The target is a DUF1257 domain-containing protein from Pseudomonas.

Target sequence: MSHIVKGQVTVAYSDAVVFKTALAELGIVLTNERLYRVMVGYTTERYDLVLQHPERPQFRLGFNLEDGRYMPYQEHYGDVGEWTRRVSAELADMYLAQHYAAALRAENYQVEIRRENGHLEVIAEEAVW

Starting nanobody, numbered sequentially along the chain: QVQLVESGGGLVQTGGSLRLSCAASGRTFSTLAMGWFRQAPGKEREFVSSITEGGGITFYANSVKGRFTISRDNAKNTVYLQMNSLKAEDTAVYYCAAFRDWFSNFLKPSSADYWGQGTQVTVSS

Predicted starting complex, target first:
């Protein structure tokens, strides 16, 4: 039987602006919303942020702000679970790329992030003042 | 201690291609972010490209985007720079660099913990 589990995090999602930017690159961002349990239905619990698959509304990855970091909550069962695992890895990379971009912009670089061949490219140039 | 050895430099005509390699020894290569920098005569060492430990994020200077591709093979402890559509402005000594802190600014030479000895790339008309 499916249930929502707390996901493993290899990156600390502590910058809310960077985090929400990264979520928006991967899907639809909802606030105070429910997750979906395979063969059960939508949860009674609501989560601070929810990443919803762009085309499959039941494919959702939840996040609660805990001790200054967004902690993931996810379905692990079935094809919903396969998606939550894949998108969690993509989110970790996107968060780091957006974080690098923000840090570089603070140091006066012009920065562009592109998706190429299944990975992320960060293009940077020192800005002329 | 990590030792980095570059290879693959040489003389090539404008529009040509070269592939640089940087072999690492000593430490677990897979824990290091890697980068390429270059220095032309009379200029400061400048950023070319970098890649994270797992290869999920690559960084490029705007001047090389679309022409250069960084990659890594963690099984061979090697990072590569594929350089296509070479221009005279690409003439420089190319240096491999490694970064212990995955949260470093991989675009600044001062952030690098280890350097190779460099390999010369010369692009002529």
């Amino acid at each position: 039987m499916s249930h929502i589990v707390k996901g493993q995090v290899t990156v600390a999602y502590s910058d809310a602006v960077v985090f929400k930017t990264a979520l928006a690159e991967l899907g639809i961002v909802l606030t105070n919303e429910r997750l979906y349990r395979v063969m059960v239905g939508y949860t009674t619990e609501r989560y601070d942020l929810v990443l919803q698959h762009p085309e499959r509304p039941q494919f959702r990855l939840g996040f609660n702000l805990e001790d200054g970091r967004y902690m993931p909550y996810q379905e692990h069962y079935g094809d919903v679970g396969e998606w939550t695992r894949r998108v969690s890895a993509e989110l970790a990379d996107m968060y780091l790329a957006q974080h690098y971009a923000a840090a570089l912009r603070a140091e006066n670089y012009q920065v562009e992030i592109r998706r190429e061949n299944g990975h992320l490219e960060v293009i940077a140039e020192e800005a002329v003042w | 201690q990590v030792q980095l050895v570059e290879s693959g430099g040489g003389l090539v005509q404008t529009g040509g291609s070269l592939r640089l390699s940087c072999a690492a020894s000593g430490r677990t290569f897979s824990t290091l972010a890697m980068g390429w920098f270059r220095q032309a005569p009379g200029k400061e060492r400048e950023f070319v490209s970098s890649i994270t430990e797992g290869g999920g994020i690559t960084f490029y200077a705007n001047s090389v985007k679309g022409r250069f591709t960084i990659s890594r093979d963690n099984a061979k402890n090697t990072v590569y720079l594929q350089m296509n559509s070479l221009k005279a402005e690409d003439t420089a000594v190319y240096y491999c660099a490694a970064f212990r802190d995955w949260f470093s600014n991989f675009l600044k030479p001062s952030s690098a913990d280890y350097w190779g000895q460099g390999t010369q790339v010369t692009v002529s008309s």

All structures and binding effects described here are predicted, and none has been measured.

The first variant, p.Thr52Ser, scores below the starting design, which remains the incumbent, the best design so far. Thr52, in the binder's CDR2 loop, only grazes target Tyr100, and serine makes no lasting contact with the target. The lost methyl group may help fill the space beside that ring.

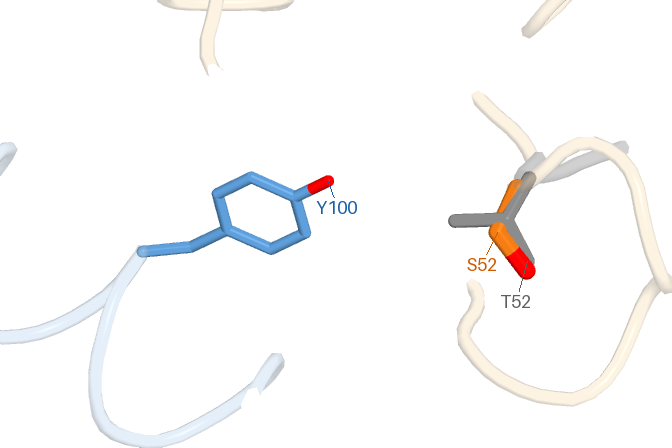
Close-up of p.Thr52Ser near target Tyr100, with the old side chain gray, the new one orange and the target blue. Dashes in these pictures mark polar contacts in a single prediction; the text goes by what most predictions agree on, which may be fewer bonds.

With p.Gly56Tyr, also in CDR2, the design scores about level with the incumbent, and the mutation is not kept. The backbone hydrogen bond to target Leu120 persists, the new ring rests against target Asp93, and binder Thr52 settles against target Tyr100. Added contact alone evidently need not improve predicted binding.

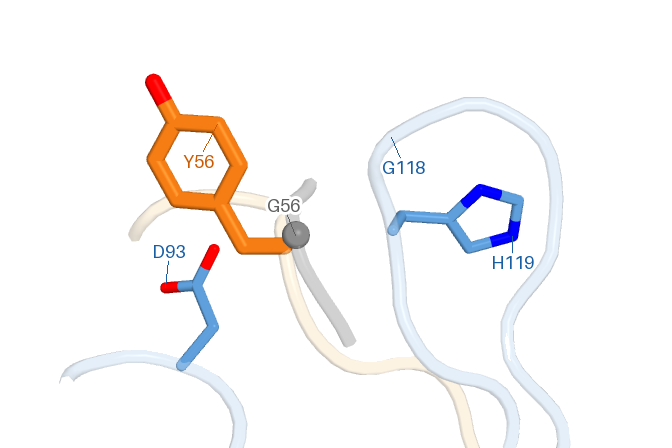
The p.Gly56Tyr site with target Asp93, Gly118 and His119.

The double mutation p.Phe59Leu/p.Asn105Tyr scores far below the incumbent. In CDR2, Phe59 lies against target Tyr100 and Val122, whereas leucine reaches only Val122. Binder Ile57 also loses Tyr100, although binder Trp102 now leans on it. In CDR3, Tyr105 gives up the hydrogen bond that asparagine makes to target Glu107. Either mutation could be responsible.

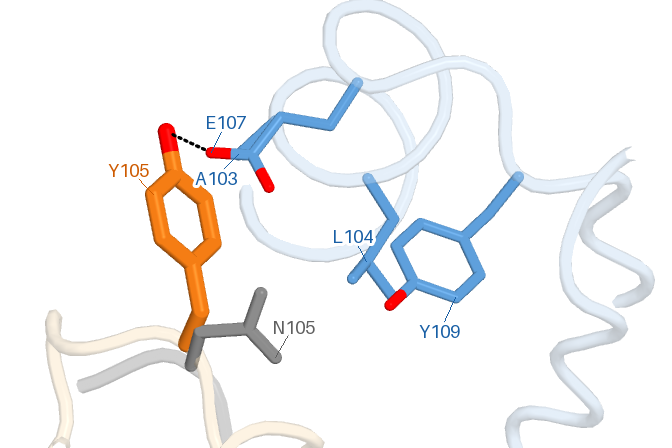
The p.Asn105Tyr site with target Ala103, Leu104, Glu107 and Tyr109.

Next, p.Gly56Ser scores above the incumbent and replaces it. Serine keeps the backbone hydrogen bond to target Leu120 and adds a hydrogen bond to target Asp93. Since tyrosine merely touches that aspartate and brings no gain, the likely advantage is a small hydroxyl side chain placed to donate to the carboxylate.

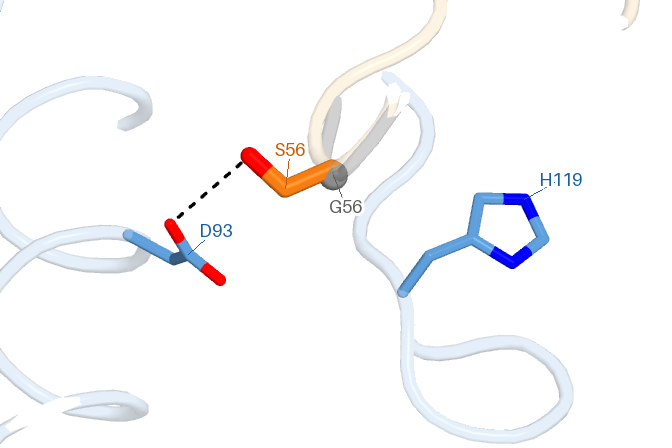
The p.Gly56Ser mutation beside target Asp93 and His119.

On this Ser56 background, p.Phe106Ile/p.Leu107Val in CDR3 scores below the incumbent. Valine preserves leucine's contacts with target Leu104 and Tyr109, but Ile106 lacks phenylalanine's contact with target Tyr100, which binder Ile57 loses too. A new contact between binder Phe103 and target His99 does not compensate. The geometry points toward position 106, though the pair does not isolate it.

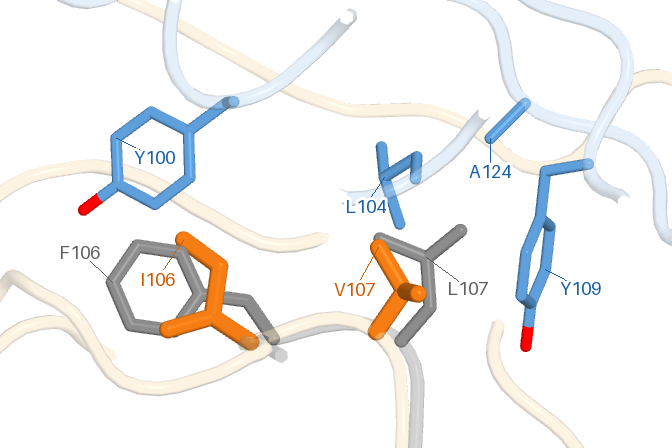
The p.Phe106Ile/p.Leu107Val sites with target Tyr100, Leu104, Tyr109 and Ala124.

The single mutation p.Phe106Leu scores below the incumbent. Both side chains touch target Tyr100, so the contact partners alone do not explain the drop. A flat aromatic ring plausibly fits the tyrosine better than a branched aliphatic group does.

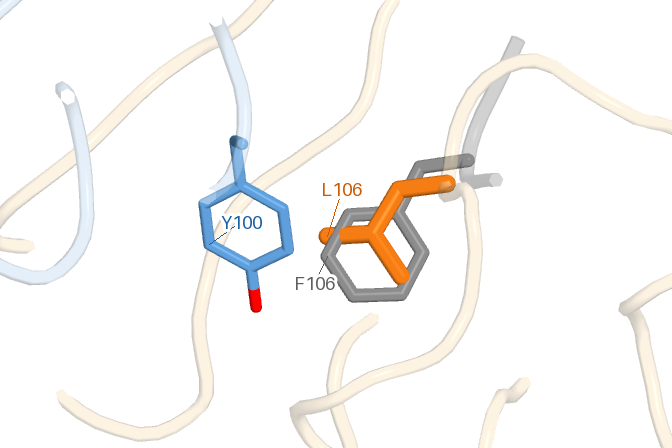
The p.Phe106Leu mutation beside target Tyr100.

Back in CDR2, p.Phe59His scores far below the incumbent. The complex is no longer predicted with confidence, so the new contacts cannot be read. Histidine is smaller and more polar than phenylalanine, and probably suits the hydrophobic site at target Tyr100 and Val122 poorly.

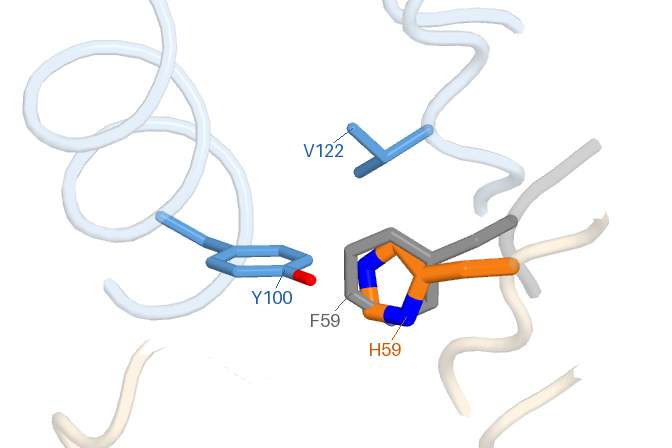
The p.Phe59His site with target Tyr100 and Val122.

A variant carrying p.Phe59Trp/p.Trp102Tyr scores far below the incumbent. Both positions keep their partners: Trp59 meets target Tyr100 and Val122, while Tyr102 touches target Leu96 and retains the backbone hydrogen bond to Tyr100. Nearby, binder Ile57 trades Tyr100 for target Asp93 and Leu120, and binder Phe103 gains Leu96. The larger ring at 59 may displace Ile57, but the effects of the two mutations cannot be separated.

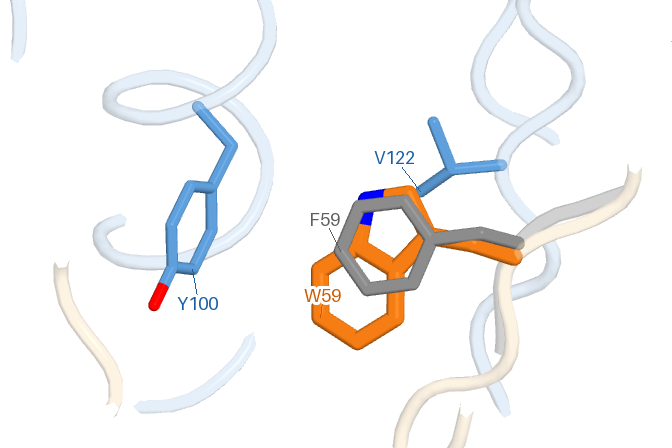
The p.Phe59Trp site with target Tyr100 and Val122.

Introducing p.Ser104Asp/p.Leu107Arg into CDR3 gives a design that scores far below the incumbent and has no reliable placement on the target. In the incumbent, Ser104 just brushes target Tyr100, and Leu107 nestles against target Leu104 and Tyr109. Burying a charge near these largely nonpolar side chains is likely costly, whichever mutation matters more.

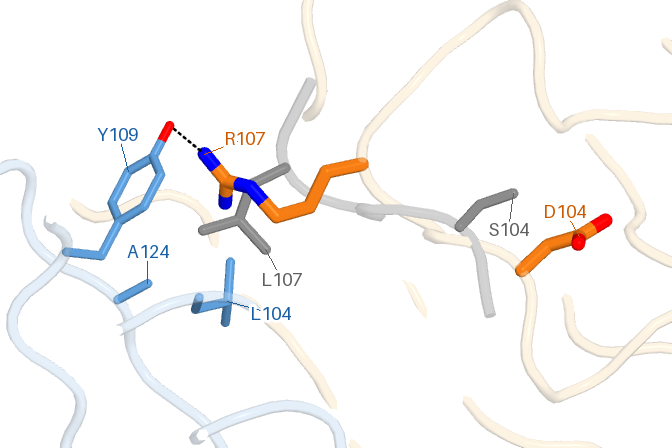
The p.Ser104Asp/p.Leu107Arg sites with target Leu104, Tyr109 and Ala124.

The CDR2 pair p.Ser56Asp/p.Ile57His scores far below the incumbent, again leaving the binding geometry uncertain. Aspartate would put a negative charge where serine bonds to the likewise negative target Asp93. Histidine would put a polar ring where isoleucine fits against target Leu96, Ala97 and Tyr100. Either or both could explain the result.

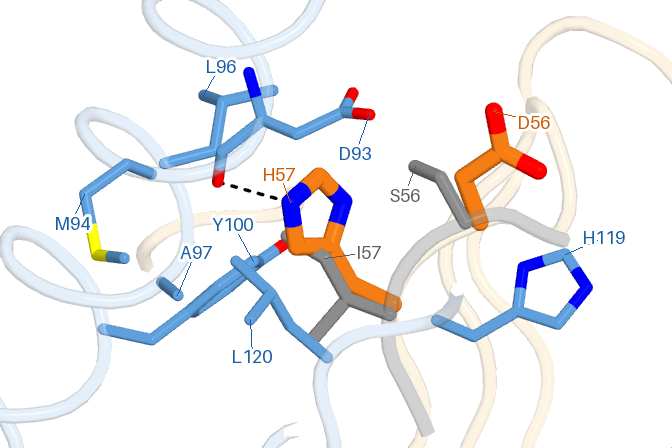
The p.Ser56Asp/p.Ile57His sites with target residues including Asp93, Leu96, Ala97 and Tyr100.

With p.Ile57Val alone, the design scores far below the incumbent. Isoleucine sits firmly against target Leu96, Ala97 and Tyr100, while valine only skims target Asp93, Leu96, Ala97, Leu120 and Val122. The side chains differ by a single carbon, which suggests that this site needs reach as well as hydrophobicity.

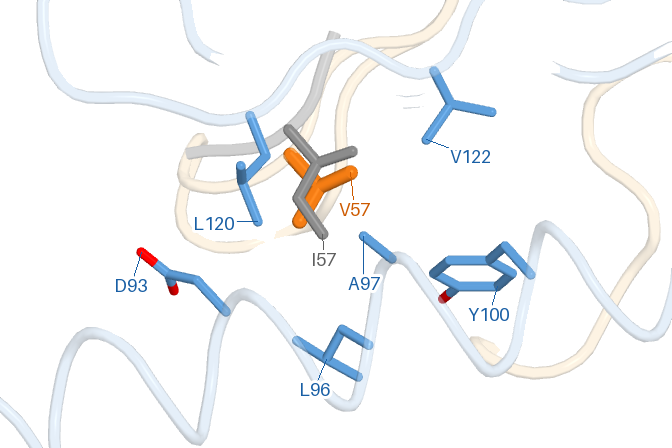
The p.Ile57Val mutation among target Asp93, Leu96, Ala97, Tyr100, Leu120 and Val122.

Tested by itself, p.Phe59Leu scores far below the incumbent. Leucine again holds target Val122 but loses Tyr100. Binder Ile57 also parts from Tyr100, and binder Thr58 from target His119. This mutation is therefore enough for a large predicted loss without any change at 105, perhaps because the phenyl ring both engages the target and positions its neighbors.

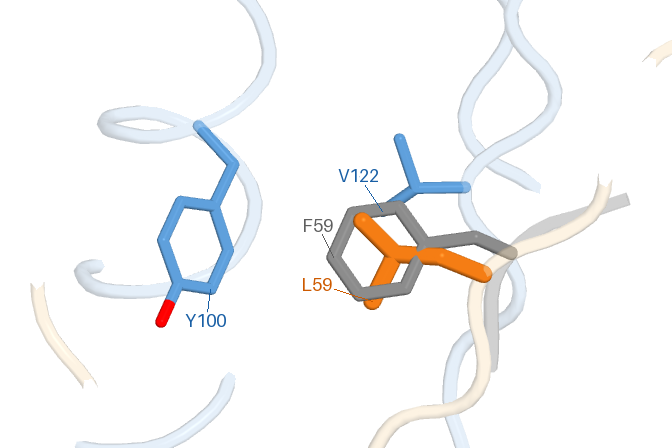
The p.Phe59Leu site with target Tyr100 and Val122.

The variant p.Thr58Met scores roughly even with the incumbent, so threonine stays. Either residue touches target His119 and forms backbone hydrogen bonds with target Leu120 and Val122. This CDR2 position seems to work mainly by pairing its main chain with a target strand, leaving some freedom for the side chain.

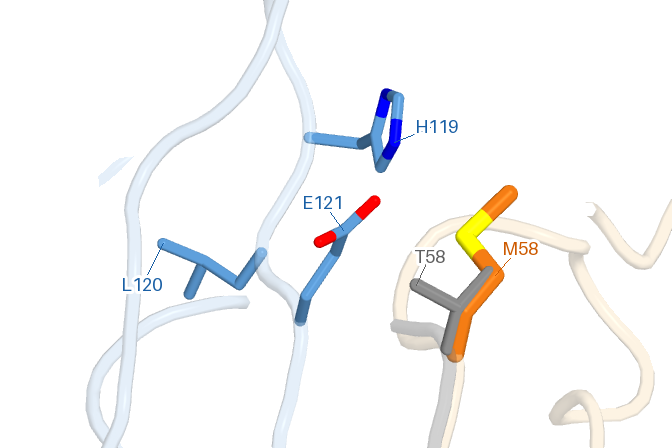
The p.Thr58Met mutation beside target His119, Leu120 and Glu121.

Combining changes in both loops, p.Ser56Val/p.Phe106Ser scores far below the incumbent. Val56 keeps the backbone bond to target Leu120 and touches target Asp93, but has no hydroxyl to bond with it. Ser106 loses hold of target Tyr100, as does binder Ile57, and the hydrogen bond from binder Asn105 to target Glu107 disappears. Both mutations remove features that earlier variants favor, so both may contribute.

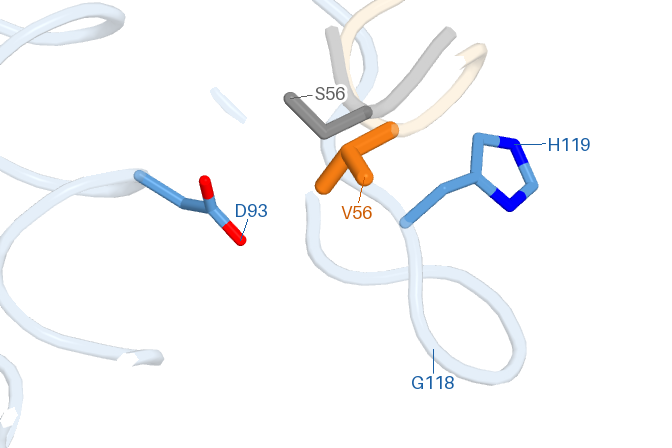
The p.Ser56Val site with target Asp93, Gly118 and His119.

The pair p.Thr52Ile/p.Trp102Phe scores above the incumbent, and both mutations are carried forward with Ser56. Ile52 presses against target Tyr100, which threonine only grazes. Phe102 retains tryptophan's contact with target Leu96 and its backbone hydrogen bond to Tyr100. In addition, binder Phe59 reaches target Leu104, and binder Phe103 meets target Leu96 and His99. A larger nonpolar group at 52 and a smaller ring at 102 may let the loops sit more snugly, though neither mutation can be credited alone.

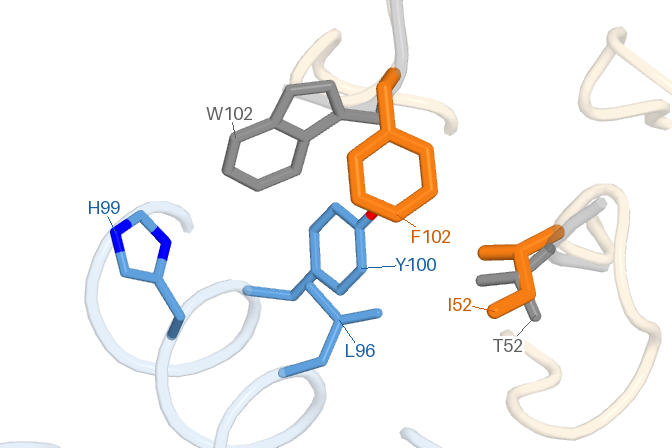
The p.Thr52Ile/p.Trp102Phe sites with target Leu96, His99 and Tyr100.

Built on that design, p.Ser56Tyr/p.Phe59Leu scores far below the new incumbent and yields no trustworthy model of the complex. It removes the serine that bonds to target Asp93 and the ring that spans target Tyr100, Leu104 and Val122. The earlier result for Leu59 alone makes it the main suspect, although Tyr56 may add to the loss.

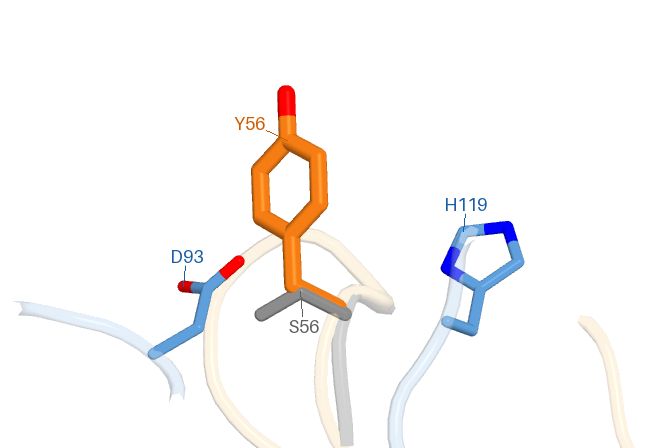
The p.Ser56Tyr site with target Asp93 and His119.

In CDR3, p.Phe102Val/p.Leu107Ile scores below the incumbent. Ile107 keeps leucine's contacts with target Leu104 and Tyr109. Val102, however, loses target Leu96 and the backbone hydrogen bond to target Tyr100, which it now scarcely reaches, while binder Phe103 comes away from target Leu96 and His99. These changes implicate position 102 without clearing position 107.

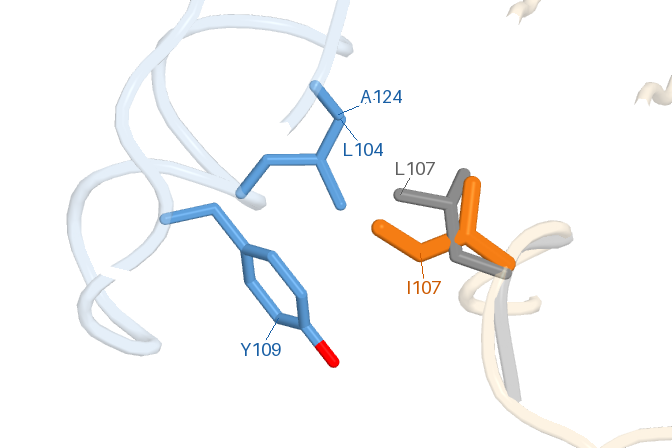
The p.Leu107Ile site with target Leu104, Tyr109 and Ala124.

The best design overall carries p.Thr52Ile/p.Gly56Ser/p.Trp102Phe. It scores far above the starting nanobody, and its interface is predicted with confidence.

Final sequence: QVQLVESGGGLVQTGGSLRLSCAASGRTFSTLAMGWFRQAPGKEREFVSSIIEGGSITFYANSVKGRFTISRDNAKNTVYLQMNSLKAEDTAVYYCAAFRDFFSNFLKPSSADYWGQGTQVTVSS

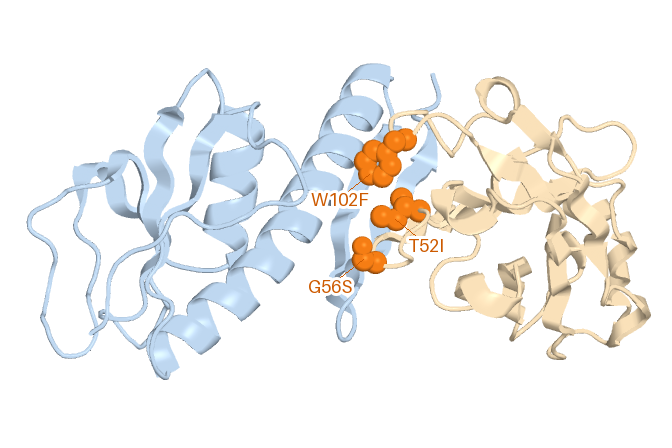
The final complex, with the target pale blue, the binder pale orange and the side chains that differ from the start as orange spheres.

The predictions favor a binder that pairs with a target strand while covering the neighboring helix. Along the strand, the backbones of binder Ser56, Thr58, Tyr60 and Asn62 hydrogen bond to target Leu120, Val122 and Ala124. Framework residues Tyr60, Asn62 and Lys65 add contacts across target Glu121, Ile123 and Glu125, although no variant tests them. Position 58 accepts threonine or methionine, and position 56 does best with serine bonding to target Asp93.

On the helix, the predictions favor closely fitted hydrophobic side chains around target Tyr100: isoleucine at binder position 57, phenylalanine at 59 and 106, and Ile52 together with Phe102. Binder Phe103 and Leu107 extend this patch. At its edge, binder Asn105 forms a hydrogen bond and Lys108 a salt bridge with target Glu107.

The changes to avoid, by these predictions, are shortening binder Ile57, replacing Phe59 with a smaller or more polar residue, and removing the ring of Phe106. Paired mutations also caution, less directly, against tryptophan at 59, valine at 102, an acid facing target Asp93, and new charges in the hydrophobic patch.